# A nanobody against ferrous iron transport protein A

A proline in a surface loop, followed directly by a glycine, marks this site on ferrous iron transport protein A from Myxococcia. Its ring offers a small nonpolar surface, with backbone groups available for hydrogen bonding beside it and the aliphatic side chains of strands and a helix nearby.

Target sequence: MPSASDSSAPTVALDSLRAGERAVIATVEAEGALAQRLADLGFLPGTPISLLRRAPLGDPISFWLRGCELCLRGREARTVRVLRS

Starting nanobody (VHH): EVQLVESGGGLVQAGGSLRLSCAASGFTIRNSFPTWYRQAPGKEREWVAAINAEGSAFYADSVKGRFTISRDNSKNTVYLQMNSLKPEDTAVYYCNVMHYRGVKIVNNYWGQGTQVTVSS

In silico complex, binder last:
């Protein structure tokens, strides 16, 4: 039975990528000020992103997006759903 | 009145090609993020290819080099050219079109699917 659900088929949270992994932003589940900040930074659906590295304790996490290196906290990154290759 | 209709599926021998179409009506595909998914019996649905509003294409590793996604905004249609088909590509293929405002998806439309069967 084909699914007509609103949930995306298999996307993953951005903070689940390994170092060096590339993905494409599918949705942003953040609300309020975080959603606005992610929009201002260019976290738009269809935008390529890659995880560069994690700090030694796993947080914060560096990403490559739109020609820039950006850091997000893990809790912020997990609000971003991506299509992983 | 909003519809996505997939077509172009069928039975093909391994090594063959098919071209899938996803025609939208009742809305425009401009400024959308179309994605093809597939689902084989007993397996989870998986993404296959996606194309953003700017025309950049992205592929799952399993289909890179064999499949090509494209869009024609004037015909309101998304395509998936599938070359060098393998039996493991056998699945129902679904077209998904997402519209967004800022970072949020505001509409998420699915087609009913088209069957692709690749015989050895």
């Amino acid at each position: 039975m084909p699914s007509a659900s609103d949930s995306s088929a298999p996307t993953v949270a951005l903070d689940s990528l390994r170092a060096g992994e590339r993905a494409v932003i599918a949705t942003v589940e953040a609300e309020g000020a975080l959603a606005q900040r992610l929009a201002d930074l260019g976290f738009l659906p269809g935008t390529p992103i890659s995880l560069l590295r994690r700090a030694p304790l796993g947080d914060p996490i560096s990403f490559w997006l739109r020609g820039c290196e950006l850091c997000l906290r893990g809790r912020e990154a997990r609000t971003v759903r991506v299509l992983r290759s | 009145e909003v519809q996505l209709v997939e077509s172009g599926g069928g039975l093909v021998q391994a090594g063959g090609s098919l071209r899938l179409s996803c025609a939208a009506s009742g809305f425009t595909i401009r400024n959308s993020f179309p994605t093809w998914y597939r689902q084989a019996p007993g397996k989870e649905r998986e993404w296959v290819a996606a194309i953003n509003a700017e025309g950049s294409a992205f592929y799952a590793d399993s289909v890179k080099g064999r499949f090509t996604i494209s869009r024609d905004n004037s015909k309101n249609t998304v395509y998936l050219q599938m070359n060098s088909l393998k039996p493991e590509d056998t699945a129902v293929y679904y077209c998904n079109v997402m519209h967004y405002r800022g970072v949020k998806i505001v509409n998420n439309y699915w087609g009913q699917g088209t069957q692709v069967t690749v015989s050895s």

Residues are numbered sequentially along each chain, without an antibody numbering scheme. The proline is target P45, and Y100 in the binder's CDR3 rests against it. Binder F33 in CDR1 and N52 in CDR2 meet target G46, while the framework's W47 lies against target L83 and R84. All structures here are predictions, and every effect on binding is computed from them rather than measured.

## Round 1: V103->I/I105->V

In CDR3, V103 touches target V28 and A39, and I105 touches target T27. Exchanging the two side chains ranks higher than the start, and this design becomes the current lead. Both positions keep their partners, so the gain may reflect a closer nonpolar fit, though neither replacement can be credited alone.

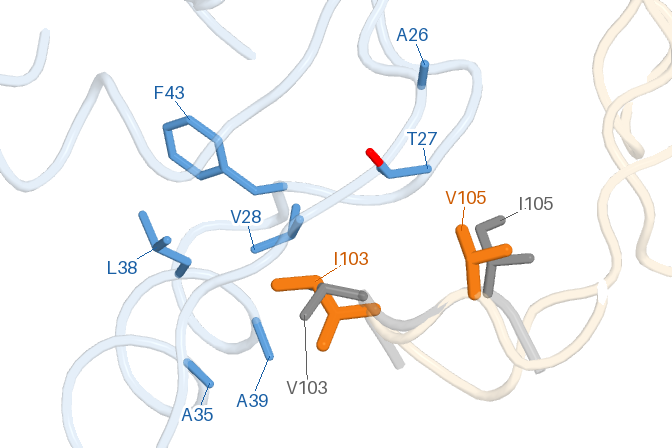
V103->I/I105->V, with old side chains in gray, new ones in orange, and target residues including T27, V28 and A39 in blue. Throughout, dashed lines are the polar contacts of just the one model drawn; only those that persist from model to model count as bonds in the text.

## Round 2: F58->N/Y59->F

In CDR2, F58 lies against target V24 and P48, while Y59 only grazes target S85. The pair is predicted to weaken binding and is dropped. N58 keeps V24 but loses P48, a loss that may outweigh a hydrogen bond gained between binder K104 and the backbone of target A30.

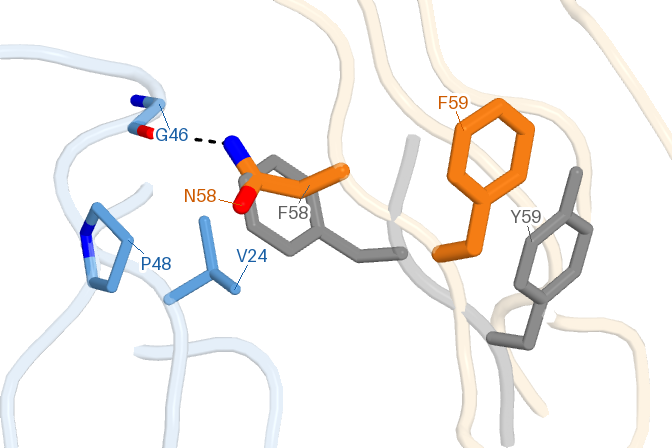
F58->N/Y59->F beside target V24, G46 and P48.

## Round 3: S56->D/A57->P/H99->G/V106->T

Binder S56 and A57 in CDR2, and H99 and V106 in CDR3, make no lasting contact with the target. The variant ranks higher, and all four replacements join the current lead. The new residues also stay off the target, but binder M98 now reaches target P45. Proline restricts a backbone and glycine frees it, so altered loop shape is a plausible cause.

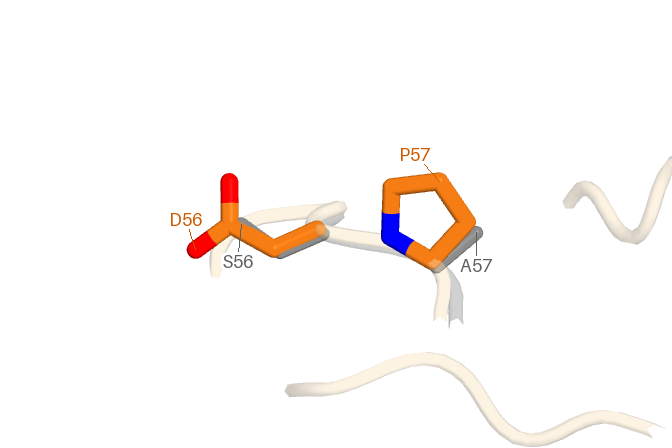
S56->D/A57->P, with no target residue near enough to draw.

## Round 4: P34->M

P34 follows F33 in CDR1 and has no regular partner on the target. Methionine here ranks lower, so proline stays. M34 finds no partner either, leaving the result unexplained by contacts. The proline may help position its neighbor.

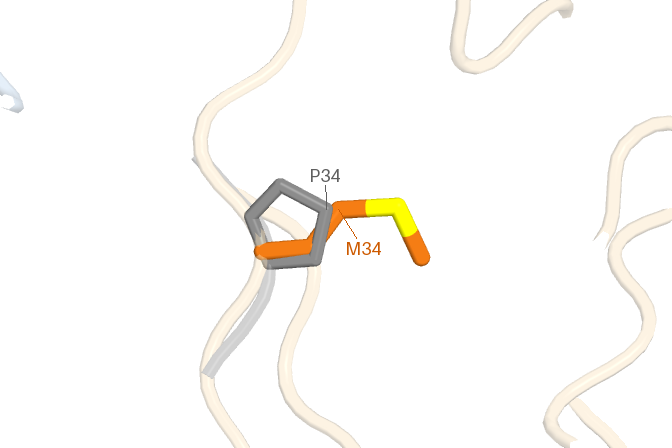
P34->M, with no target residue within drawing distance.

## Round 5: F58->L/Y100->I

In the current lead, F58 covers target V24, G46 and P48, and Y100 meets target P45. Predicted binding weakens greatly, and the pair is discarded. The model yields no reliable placement of the binder. Branched side chains may substitute poorly for flat rings here, but this round cannot separate the two positions.

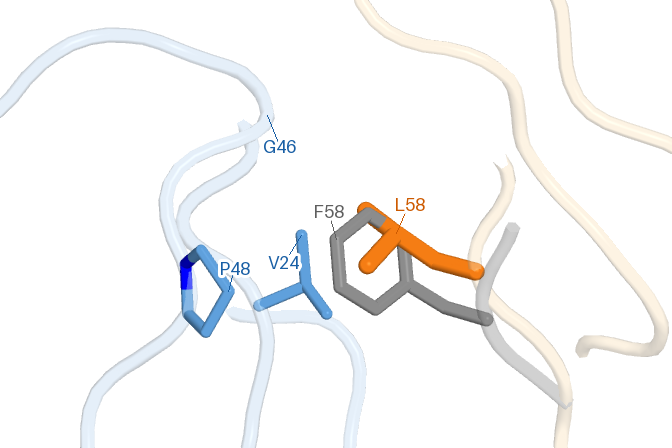
F58->L with target V24, G46 and P48.

## Round 6: F33->L/M98->L

Binder F33 spans target V24, P45, G46 and L83, while M98 in CDR3 bridges target T27 and P45. With leucine at both positions, the design ranks lower and is set aside. L33 retains only G46, and L98 only T27. The shorter side chains probably give up more packing than a new hydrogen bond from binder Y100 to the P45 backbone repays.

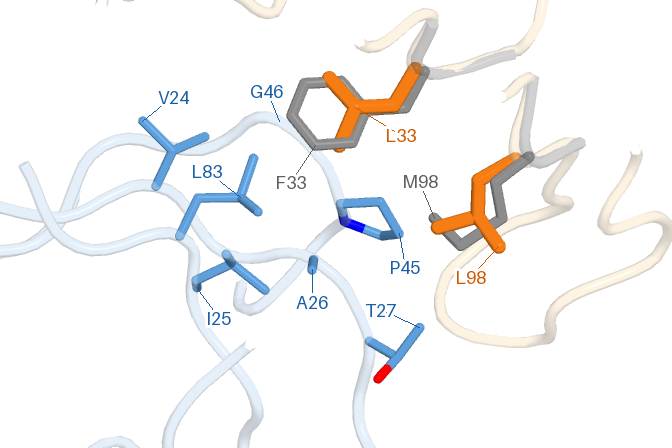
F33->L/M98->L among target residues including V24, T27, P45, G46 and L83.

## Round 7: F58->Y

This replacement adds a hydroxyl to the binder ring lying on target V24, G46 and P48. It is predicted to weaken binding, and phenylalanine remains. Y58 still touches V24 and P48 and forms a hydrogen bond to the G46 backbone. That bond may not cover the cost of taking the hydroxyl out of water.

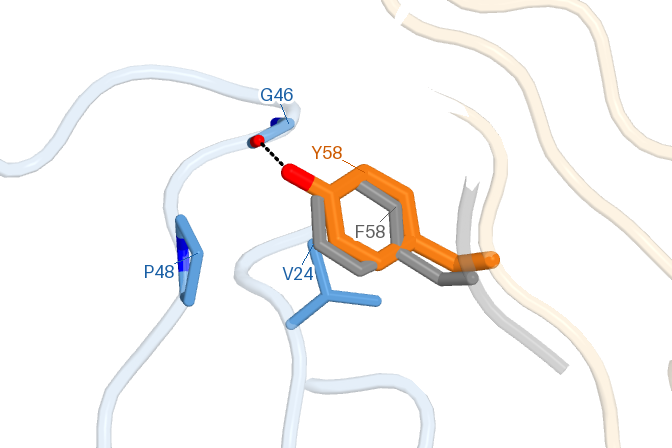
F58->Y against target V24, G46 and P48.

## Round 8: Y100->R

Binder Y100, the partner of target P45, becomes a long, positively charged arginine. The design falls far below the current lead. R100 touches target L44 and P45, but binder M98 loses P45 and binder D61 loses target S85. A flexible, charged chain probably suits this nonpolar spot less well than an aromatic face does.

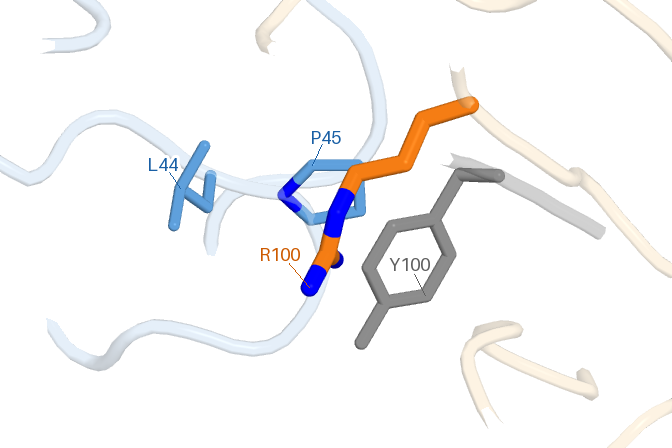
Y100->R next to target L44 and P45.

## Round 9: F33->P/V105->K

Binder F33 contacts target V24, P45, G46 and L83, and binder V105 contacts target T27. The variant ranks far lower and is not kept. Its position on the target is too uncertain to assign contacts. Loss of the aromatic ring, a constrained backbone or the added charge could each contribute.

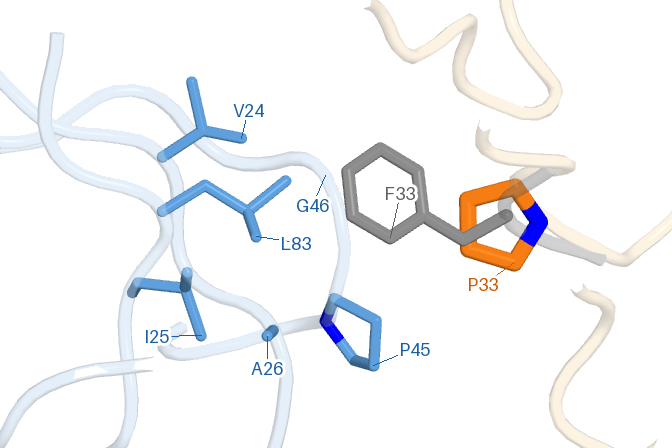
F33->P, laid onto the earlier design's pose, near target V24, P45, G46 and L83.

## Round 10: F33->L/G99->Q/I103->L/N108->D

Along with F33 and its broad contact around target G46, three CDR3 residues change. I103 touches target V28, A35 and A39, N108 brushes target S7, and G99 has no consistent partner. The set is predicted to weaken binding sharply and is rejected. No dependable complex emerges, so the damage cannot be divided between altered packing and altered loop shape.

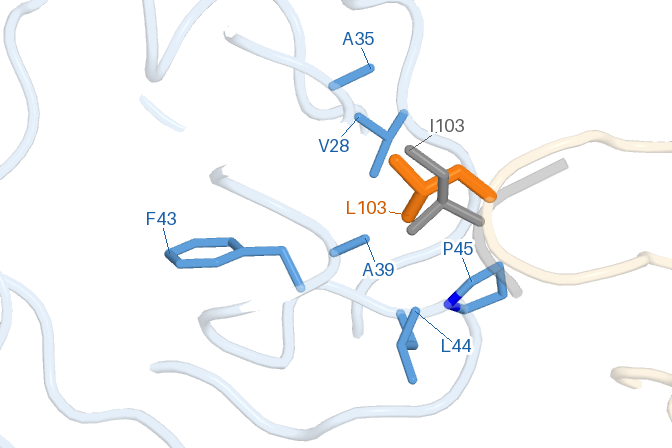
I103->L with target residues including V28, A35 and A39.

## Round 11: F58->L

Leucine again replaces the binder ring on target V24, G46 and P48, this time alone. The design ranks far lower, and the current lead stands. The binder has no well-defined placement, showing that this replacement suffices for a drop like that of round 5. Nonpolar character alone seems insufficient at this position.

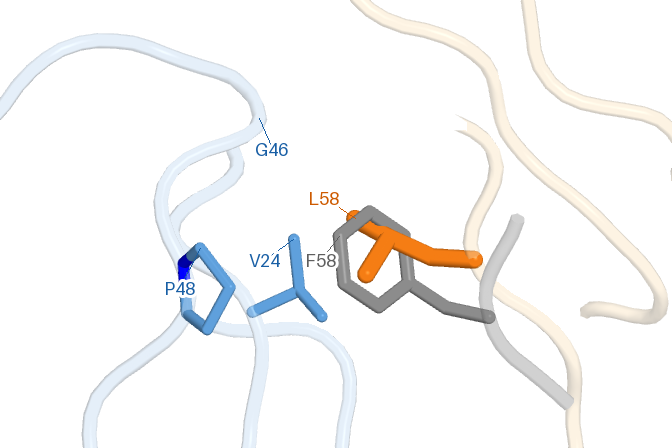
F58->L facing target V24, G46 and P48.

## Round 12: F33->L

The only residue changed is binder F33, which reaches target V24, P45, G46 and L83. Predicted binding weakens, so F33 is retained. Leucine holds the loop residues P45 and G46 but loses the strand residues V24 and L83, while binder Y100 again bonds to the P45 backbone. The phenyl ring appears to have the reach to join loop and strands.

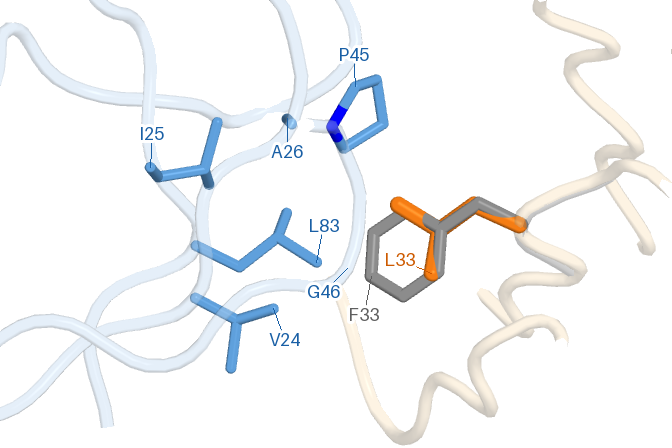
F33->L near target V24, P45, G46 and L83.

## Round 13: G102->N/Y109->N

In CDR3, G102 skims target L44 and P45, and Y109 makes no persistent contact. The pair ranks far lower and is dropped. Neither asparagine engages the target, and the binder shifts. Its F33 gains target A26, but M98 loses target T27 and P45, and I103 loses target V28. One or both original residues probably support the shape of CDR3.

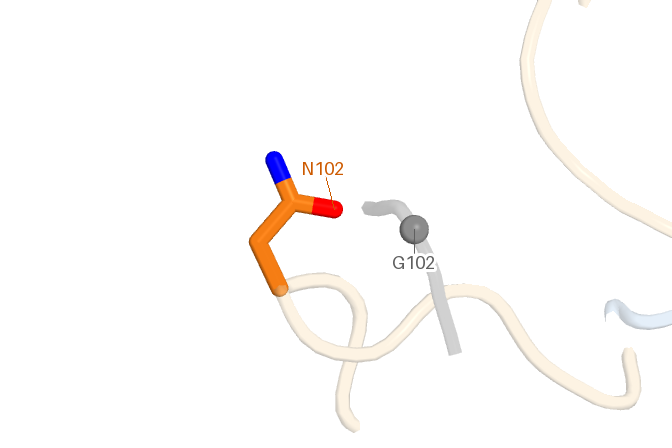
G102->N, with the old binder laid onto the new pose and no target residue close enough to show.

## Round 14: F33->I/Y100->F

Both binder rings touch target P45, and F33 also covers target V24, G46 and L83. These replacements greatly weaken predicted binding, and neither is kept. The model cannot place the binder with confidence. Isoleucine may lack reach, as leucine does, although removing the tyrosine hydroxyl could also matter.

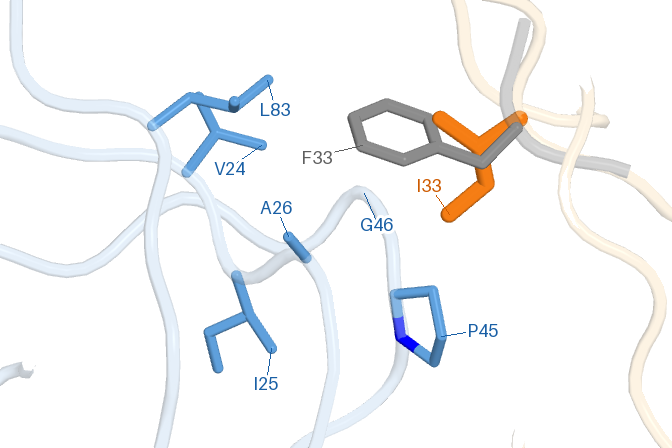
F33->I, superposed on the earlier design's pose, with target V24, P45, G46 and L83.

## Round 15: N107->Y

N107 lies late in CDR3, without a sustained target contact. Tyrosine is predicted to strengthen binding and enters the current lead. Y107 has no such contact either, so direct packing does not explain the gain. It may steady the loop from within the binder.

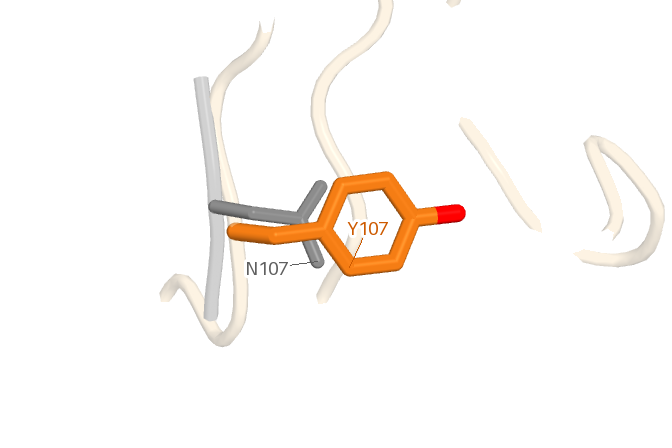
N107->Y, with no target residue close enough to appear.

## Round 16: F58->I

In the current lead, F58 rests on target V24 and P48. Isoleucine ranks far lower and is discarded. As with leucine, no trustworthy binding geometry results, suggesting that branched aliphatic shapes fit this patch poorly.

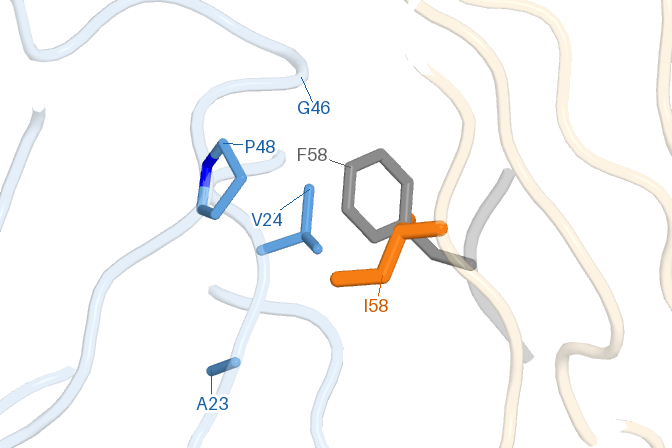
F58->I beside target A23, V24, G46 and P48.

## Round 17: Y100->M/I103->F

Binder Y100 sits on target P45, and binder I103 on target V28, A35 and A39. Predicted binding is much weaker, leaving the current lead unchanged. The complex is too uncertain for its contacts to be read. Removing a ring from P45, adding bulk beside the target helix, or both may be responsible.

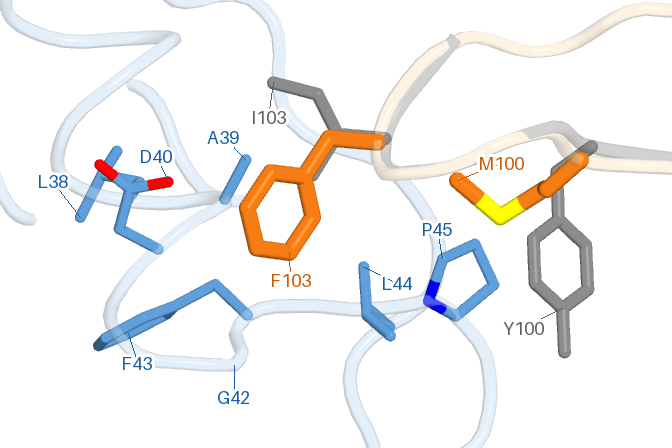
Y100->M/I103->F, laid onto the earlier design's pose, near target A39, F43, L44 and P45.

## Round 18: F33->M/I103->F

Binder F33 links target V24, P45, G46 and L83, while binder I103 meets target V28, A35 and A39. This combination ranks far lower and is set aside. F103 keeps the same partners, but M33 touches only target A26, and binder M98 loses P45. Binder Y100 gains a hydrogen bond to the A26 backbone, and binder V105 gains contact with target T27. Lost packing around position 33 is a likely cause, though neither replacement is tested alone.

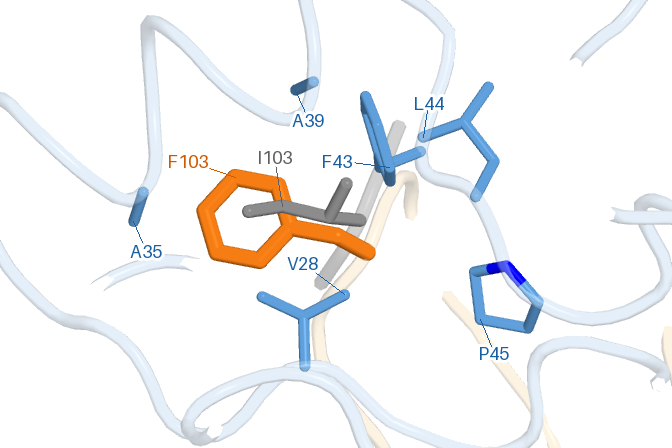
I103->F among target residues including V28, A35 and A39.

## Round 19: F33->W

Tryptophan enlarges the binder ring that lies on target V24, P45, G46 and L83. It is predicted to weaken binding greatly, and phenylalanine stays. No convincing arrangement of the complex is found. The indole is probably too large for the space, so size seems to matter along with aromatic character.

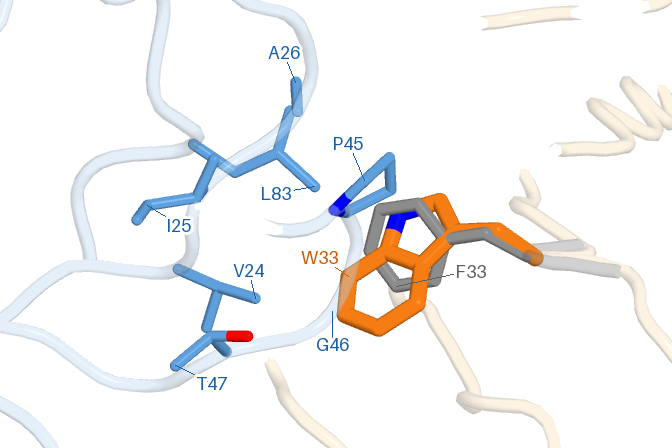
F33->W, placed on the earlier design's pose, with target V24, P45, G46, T47 and L83.

## The resulting design

The best design overall comes from round 15 and ranks far higher than the start. It carries S56->D/A57->P/H99->G/V103->I/I105->V/V106->T/N107->Y, and its interface is predicted with confidence.

Final sequence: EVQLVESGGGLVQAGGSLRLSCAASGFTIRNSFPTWYRQAPGKEREWVAAINAEGDPFYADSVKGRFTISRDNSKNTVYLQMNSLKPEDTAVYYCNVMGYRGIKVTYNYWGQGTQVTVSS

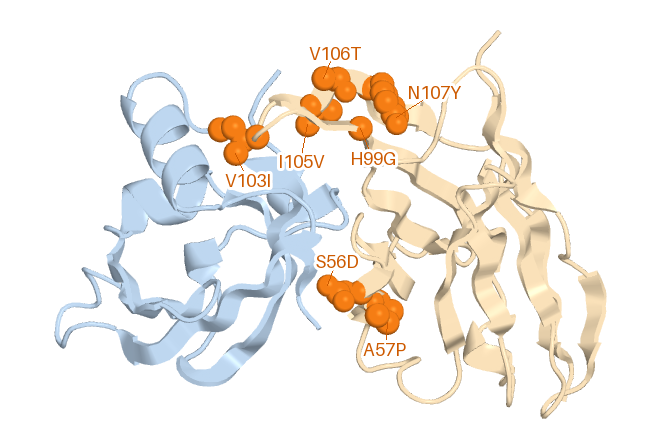
The whole final complex, with the target in pale blue, the binder in pale orange and side chains that differ from the start as orange spheres.

## What this target wants from a binder

The predictions favor flat rings around the target's proline loop. Binder F33 spans target V24, P45, G46 and L83, binder F58 covers target V24 and P48, and binder Y100 rests on P45. Aliphatic side chains extend this surface, with M98 on target T27 and P45, and I103 on target V28, A35 and A39. Binder N52, W47 and D61 form hydrogen bonds to the target backbone at G46, R84 and S85, respectively, and binder Y37 touches target P10.

The predictions disfavor smaller or larger substitutes for F33, branched chains or an added hydroxyl at position 58, and arginine at 100. They also argue for keeping binder P34 and the G102 and Y109 pair, and against trading nonpolar packing for an extra hydrogen bond. What they favor is an intact aromatic core, with modest aliphatic adjustments in CDR3 and changes at selected loop positions outside the direct interface.